# Fitting a helical minibinder to a Roadblock/LAMTOR2 sheet

An exposed β-sheet poses a mixed chemical problem: nonpolar side chains lie beside charged and hydrogen-bonding groups, and a partner must cover the former without stranding the latter. Here the sheet belonged to a Roadblock/LAMTOR2 domain-containing protein from a Planctomycetaceae bacterium, and the partner was a 67-residue minibinder that approached it with two helices.

Target sequence: MSSIAQLEETLGEAVTTGKIGTVVSIRALLHLPGEQADLETAASVVLGLAGRLIGSDSGSLVTRGQESGRQLNLLVGLDVGGILSVSVTRGSSSQVELVLVVVGNHGVIRLEGAELAEEMGLSEESFAGPDDSWLERISGSVNTGTS

Starting binder sequence: SVEELREMVEKLARMMNKVRKKYGVPAEYTLEFVQGFIEDYVRQNGIKNLPFVVEIDEDGNLILKDV

The predicted pose of the binder on its target:
């Protein structure tokens, strides 16, 4: 089982145990230690995970990159009415850091920190296998959405 | 940039207001979500002074107010 699959299973169990109701929005912050980390690929992985958790990947996408190239911010308005918010940053930490906030209509689950990444065995490699559908959309949005 | 952040926050607030109404999400959860997004952006982009705040109005909707 990949580290992303393990994280996804753990999140699914947390949603059920926490009794947060219907998952309606997810906010994610991902820090990658590599100065050359592929932010678009990593963002696609996070969006893939979040979309599977909420049960939808259809909607609008807004992408904003930092001029330095060290950060990518993505906002998805799902057709079903939920929201995915993803921020991916590189080169400012010594290890992978992941913050996940899963919002349901009856509660919120917050998973964060280097300890979560260590427990799930997350490394930069865990975010290197793109979700091709999301990656295509992200790449197109970056080319047209940067100001 | 602060201008880009404001634009994204305005869009996010409108979307969260729809989420609140559609799914019955408590307004404070929507505020926390938007504030978390802002805090992440501010930290990652080195913004020192944000010229607006997000609040919940009398109807439970998120609004931006200049400061």
């Amino acid at each position: 089982m990949s580290s992303i699959a393990q994280l996804e299973e753990t999140l699914g169990e947390a949603v059920t145990t926490g009794k947060i109701g219907t998952v309606v929005s997810i906010r994610a912050l991902l820090h990658l230690p590599g100065e050359q980390a592929d932010l678009e690929t990593a963002a696609s992985v996070v969006l893939g995970l979040a979309g599977r958790l909420i049960g939808s990947d259809s909607g609008s996408l807004v992408t904003r990159g930092q001029e330095s190239g060290r950060q990518l911010n993505l906002l998805v308005g799902l057709d079903v009415g939920g929201i995915l918010s993803v921020s991916v940053t590189r080169g400012s930490s010594s290890q992978v850091e992941l913050v996940l906030v899963v919002v349901g209509n009856h509660g919120v689950i917050r998973l964060e920190g280097a300890e979560l990444a260590e427990e799930m065995g997350l490394s930069e490699e865990s975010f290197a296998g793109p979700d091709d559908s999301w990656l295509e959309r992200i790449s197109g949005s970056v080319n047209t959405g940067t100001s | 940039s602060v201008e880009e952040l404001r634009e994204m926050v305005e869009k996010l607030a409108r979307m969260m207001n729809k989420v609140r109404k559609k799914y019955g999400v408590p307004a404070e959860y929507t505020l926390e979500f938007v504030q978390g997004f802002i805090e992440d952006y501010v930290r990652q982009n080195g913004i020192k002074n944000l010229p607006f705040v997000v609040e919940i109005d009398e109807d439970g909707n998120l609004i931006l107010k200049d400061v």

All structures, and every gain, loss or lack of effect described here, were computed rather than measured. Each variant carried one binder replacement and was compared with the baseline, the best design up to that point.

## 1. V53E

The replacement V53E, in the binder's first strand, was predicted to be harmless. Neither valine nor glutamate made lasting contact with the target, which probably explained why the added charge mattered so little. The starting design remained the baseline.

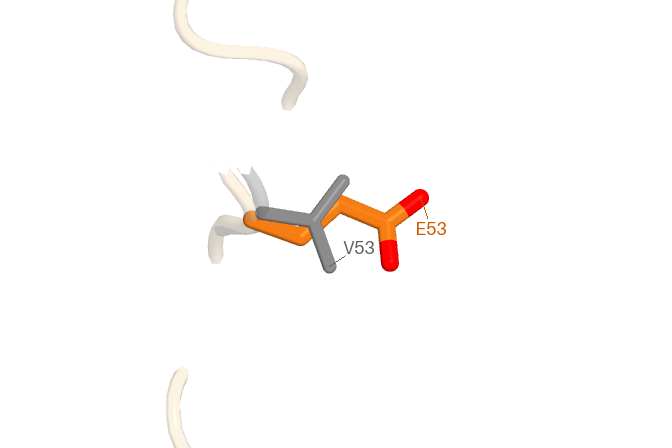
V53E is shown with the old side chain gray and the new one orange; target residues, blue in the close-ups, are too distant to appear here. Throughout, dashed lines are the polar contacts of just the one model drawn; a bond that most other predictions lack is treated as absent in the text.

## 2. G60L

With G60L, in the second strand, predicted affinity held steady. Leucine added nonpolar bulk but, like glycine, did not engage the target. New contacts elsewhere brought no clear benefit, and the replacement was dropped.

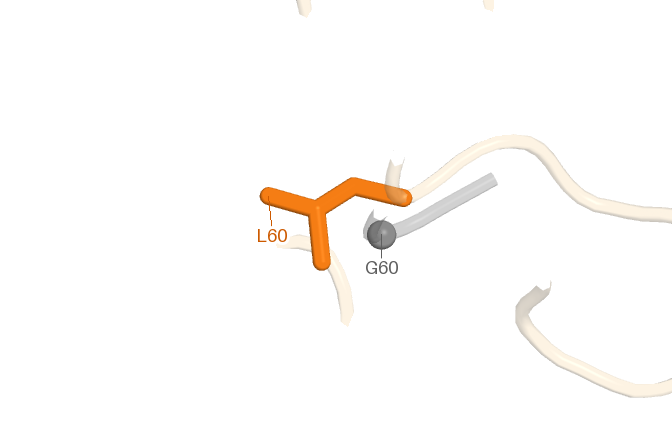
G60L is shown with no target residue near enough to draw.

## 3. E32Q

E32Q, in helix 2, performed on a par with the baseline in silico and was not kept. Neither the acid nor the amide had a stable partner on the target, so the charge appeared dispensable.

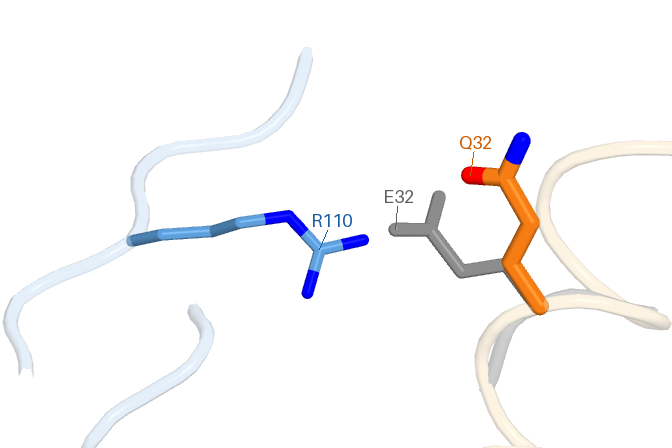
E32Q is shown with target Arg110.

## 4. F33I

The helix 2 variant F33I underperformed in silico and was discarded. Binder Phe33 had rested against target Ser25, Ile26, Arg27, Ile83, Ser85 and Val103. The variant could not be placed reliably on the target, leaving its contacts unknown. A smaller, branched side chain was plausibly unable to cover the patch spanned by the flat ring.

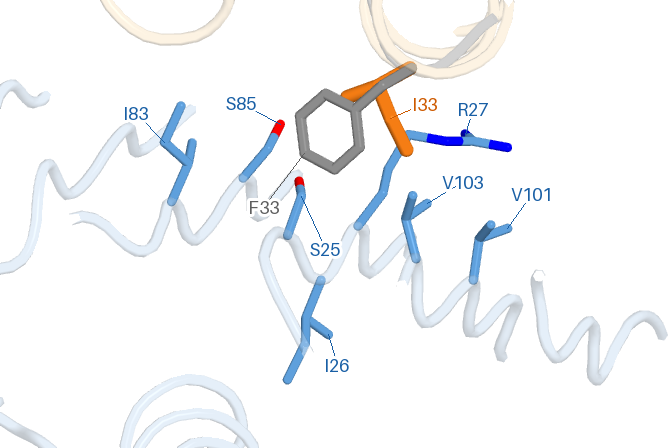
F33I is shown with target Ser25, Ile26, Arg27, Ile83, Ser85 and Val103.

## 5. M15H

M15H, in helix 1, was predicted to be harmful, and methionine stayed. Binder Met15 had joined Leu12, Met16 and Val19 of the same helix around target Ile83. No dependable bound arrangement emerged for the variant, but a rigid, polar imidazole may have suited this greasy cluster less well than a flexible thioether.

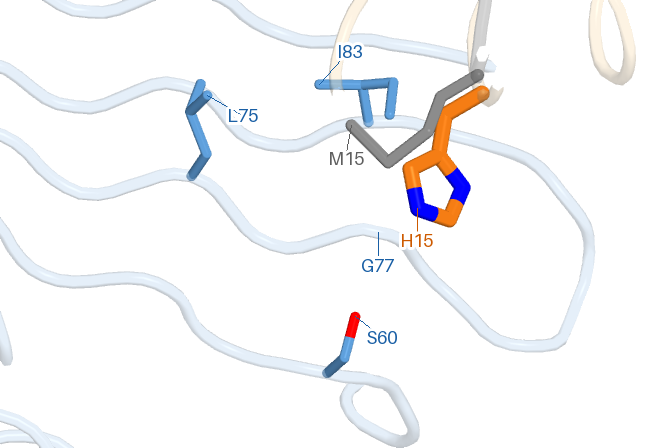
M15H is shown with target Ser60, Leu75, Gly77 and Ile83.

## 6. K22L

K22L, late in helix 1, left predicted affinity about where it was. Binder Lys22 had hydrogen-bonded to the backbone of target Val80, whereas leucine only grazed target Val80 and Gly81. The bond seemed to be worth little, perhaps because water could supply a substitute. The baseline kept lysine.

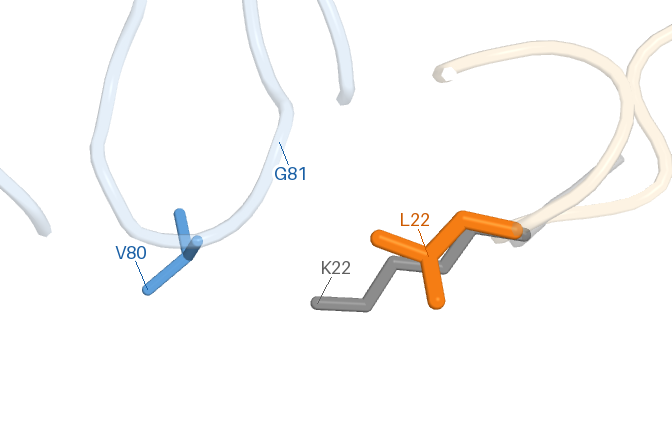
K22L is shown with target Val80 and Gly81.

## 7. E7V

The helix 1 replacement E7V was predicted to be harmless. It removed the salt bridge between binder Glu7 and target Arg64, and valine found no lasting contact in return. Surface ion pairs often barely repay the cost of shedding water, which may have been the case here. Glutamate was retained.

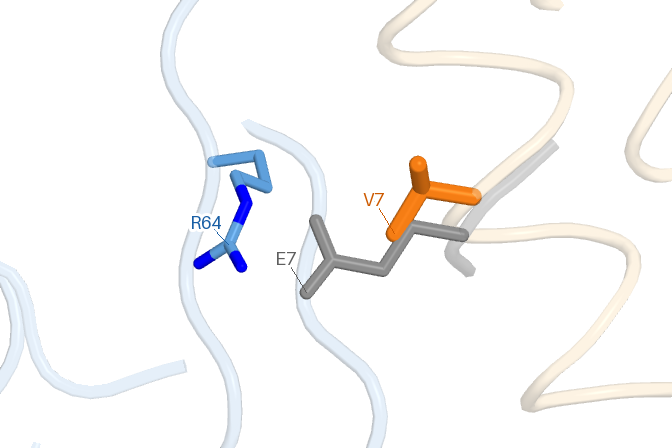
E7V is shown with target Arg64.

## 8. F33L

With F33L, predicted affinity fell, and the baseline stood. Leucine still reached target Arg27 and Val103 but lost the ring's contacts with Ser25, Ile26, Ile83 and Ser85. New packing of binder Met8 against target Asn73, and of binder Met16 against target Ser25, did not compensate. Hydrophobicity alone seemed insufficient at this position.

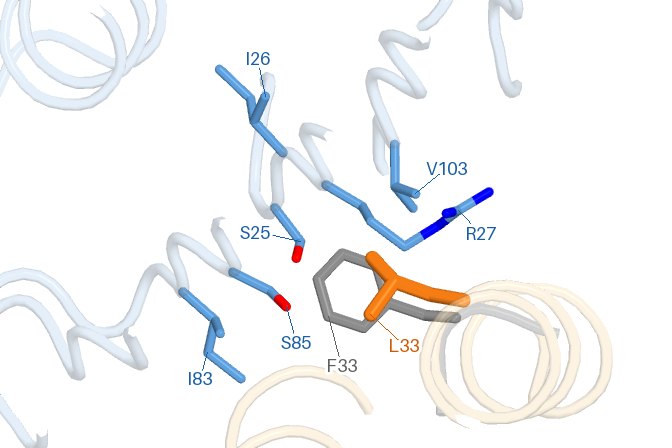
F33L is shown with target Ser25, Ile26, Arg27, Ile83, Ser85 and Val103.

## 9. Q44E

Q44E, near the end of helix 2, roughly matched the baseline in silico and was not adopted. Binder Gln44 had hydrogen-bonded to target His31 and Thr89 while lying against Gln71 and Thr89. Glutamate preserved the His31 bond and Gln71 contact, gave up Thr89, and added a backbone hydrogen bond with target Gln66. A negative charge at the same chain length offered no evident advantage.

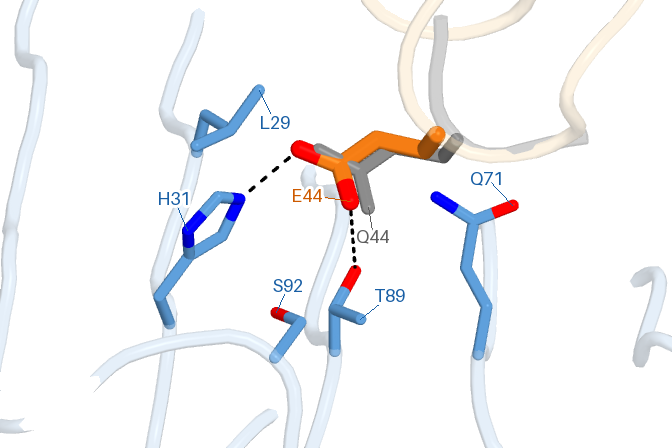
Q44E is shown with target Leu29, His31, Gln71, Thr89 and Ser92.

## 10. Q44D

Q44D outperformed the baseline in silico and was carried forward. Aspartate kept only the hydrogen bond to target His31, losing glutamine's contacts with target Gln71 and Thr89, so the contacts did not explain the gain. Since glutamate had made no difference, the shorter side chain, alone or together with its charge, was the likelier cause.

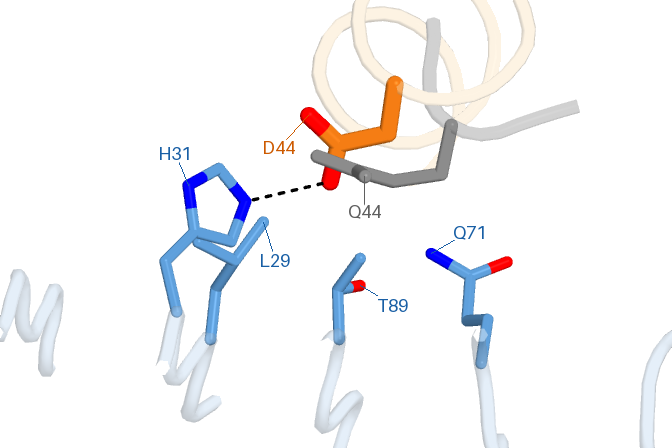
Q44D is shown with target Leu29, His31, Gln71 and Thr89.

## 11. D40E

D40E, in helix 2 of the new baseline, was predicted to be harmless. Both acids formed a salt bridge with target Arg27 and leaned against target Leu29. The site apparently had room for an extra methylene while the ion pair survived. Aspartate remained.

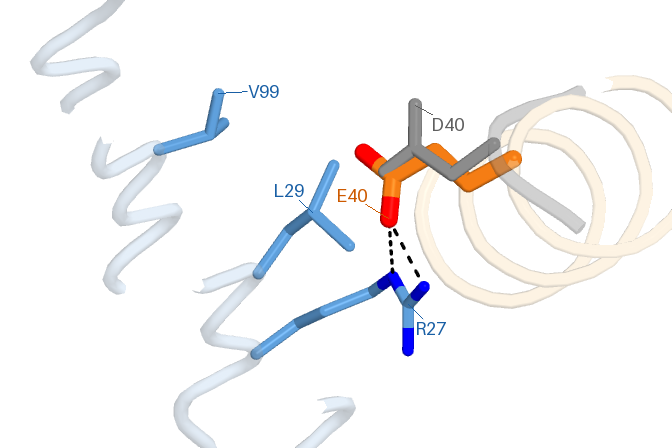
D40E is shown with target Arg27, Leu29 and Val99.

## 12. Y23F

With Y23F, at the end of helix 1, predicted affinity rose sharply. Both rings lay against target Val24 and Gly81. Tyrosine's hydrogen bond to the backbone of target Val80 disappeared, and a backbone hydrogen bond with target Asn105 appeared, although the starting design had also made that bond with tyrosine.

The contacts alone therefore hardly accounted for so large a gain. One possibility was that the hydroxyl cost more to desolvate than its bond returned. Y23F joined Q44D in the baseline.

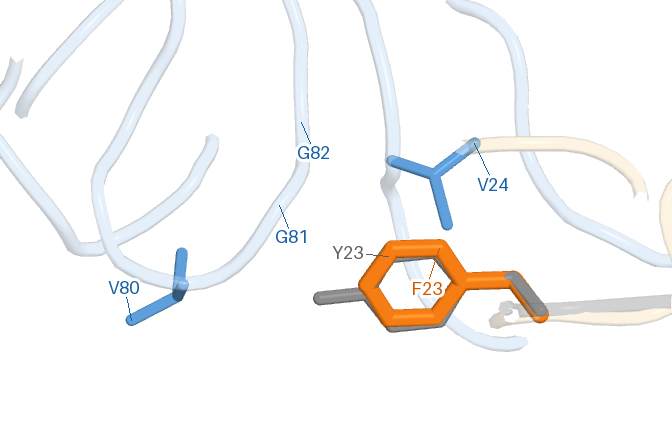
Y23F is shown with target Val24, Val80, Gly81 and Gly82.

## 13. K22R

K22R made no appreciable difference in silico and was set aside. Arginine maintained the hydrogen bond to the backbone of target Val80 and added packing against Val80 and Gly81. Together with the leucine variant, this suggested a tolerant position.

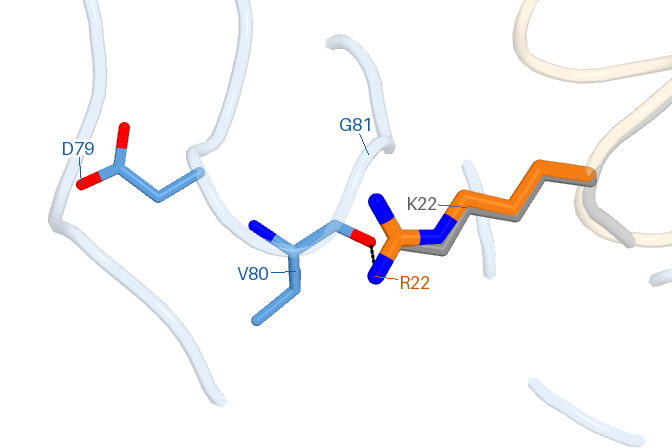
K22R is shown with target Asp79, Val80 and Gly81.

## 14. E4V

E4V, early in helix 1, was predicted to be helpful. Binder Glu4 had merely brushed target Gly65 and Gln66, whereas valine settled against target Arg64. Arginine's aliphatic stem can serve as a nonpolar surface, which may explain the benefit. The gain came even though binder Lys11 now lay near the like charge of that arginine. E4V entered the baseline.

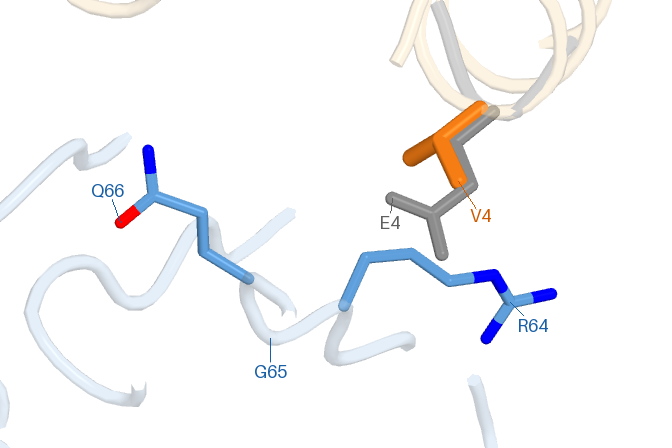
E4V is shown with target Arg64, Gly65 and Gln66.

## 15. F37A

After F37A, in helix 2, predicted affinity was essentially unchanged. Binder Phe37 had only skimmed target Arg27, Asn73 and Ser85, and alanine stayed marginally in touch with Arg27 and Ser85. Elsewhere, binder Lys11 and Leu12 gained packing against target Leu75, while binder Glu7 and Asp44 lost their bonds to target Arg64 and His31, respectively. The ring may have contributed little, or these shifts may have cancelled out. Phenylalanine stayed.

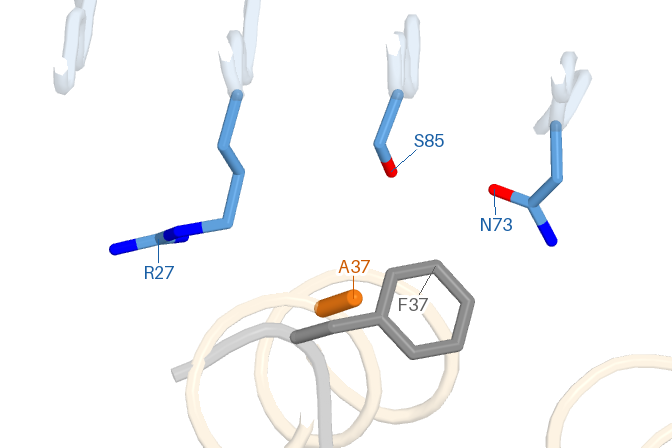
F37A is shown with target Arg27, Asn73 and Ser85.

## 16. D40W

D40W underperformed by a wide margin in silico and was rejected. Tryptophan spread over target Leu29, His31 and Ser87 but forfeited the salt bridge to Arg27, and binder Tyr29 lost contact with target Val103 and His106. Because glutamate had been tolerated, the missing carboxylate was a likely cause, although the indole's bulk could also have contributed.

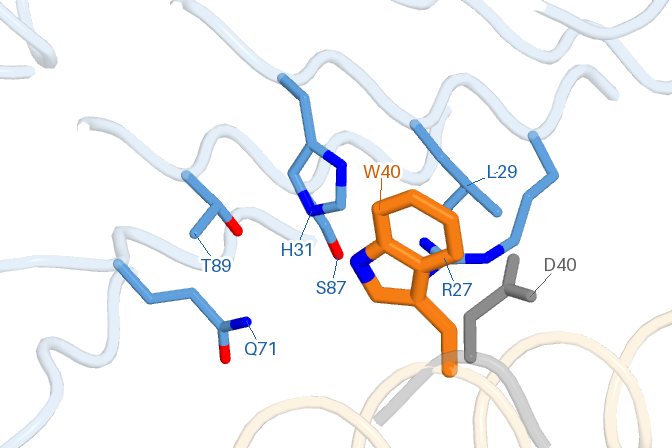
D40W is shown with target Arg27, Leu29, His31, Gln71, Ser87 and Thr89.

## 17. F33W

F33W was predicted to be harmful and was not retained. Tryptophan kept all of phenylalanine's packing partners and added a hydrogen bond to target Ser25. However, binder Leu12 parted from target Ile83, and binder Gly36 lost its backbone hydrogen bond with target Arg27. The larger ring may have been accommodated at its neighbours' expense.

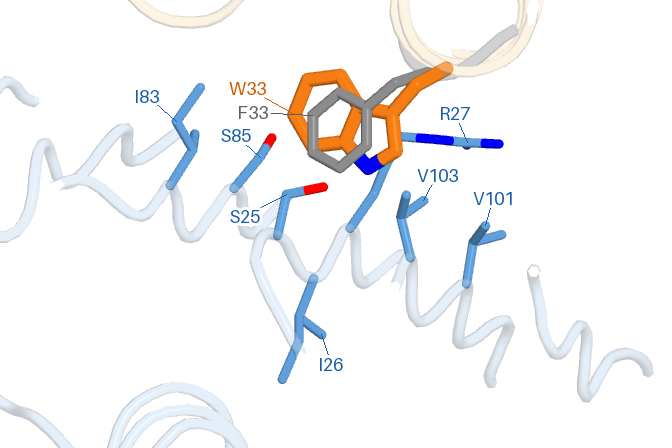
F33W is shown with target Ser25, Ile26, Arg27, Ile83, Ser85 and Val103.

## The resulting design and the site's preferences

The best design combined E4V, Y23F and Q44D. It far outperformed the starting binder in silico, and its interface was modelled with confidence.

Final binder sequence: SVEVLREMVEKLARMMNKVRKKFGVPAEYTLEFVQGFIEDYVRDNGIKNLPFVVEIDEDGNLILKDV

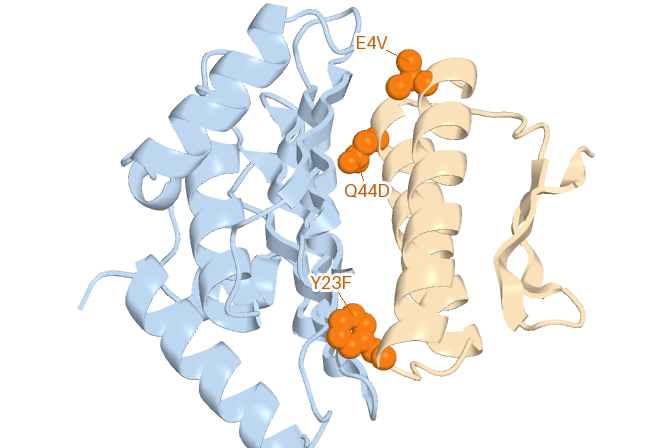
The whole final complex is shown with the target pale blue, the binder pale orange, and the side chains changed by E4V, Y23F and Q44D as orange spheres.

The predictions favored a closely fitted nonpolar core. Binder position 33 preferred phenylalanine to both smaller aliphatic residues and the larger tryptophan. Position 15, in the cluster around target Ile83, preferred methionine to histidine. Toward the ends of helix 1, the favored choices were a ring without a hydroxyl at position 23, against target Val24 and Gly81, and valine at position 4, against target Arg64.

Among polar contacts, the predictions favored either acid at binder position 40, paired with target Arg27, and the short aspartate at position 44, beside target His31. Binder positions 7, 22, 32, 37, 53 and 60 tolerated the replacements tried, even where a salt bridge or hydrogen bond was lost. By these estimates, the changes to avoid were resizing binder Phe33, placing a polar ring at position 15 and, above all, exchanging the acid at position 40 for a bulky aromatic side chain.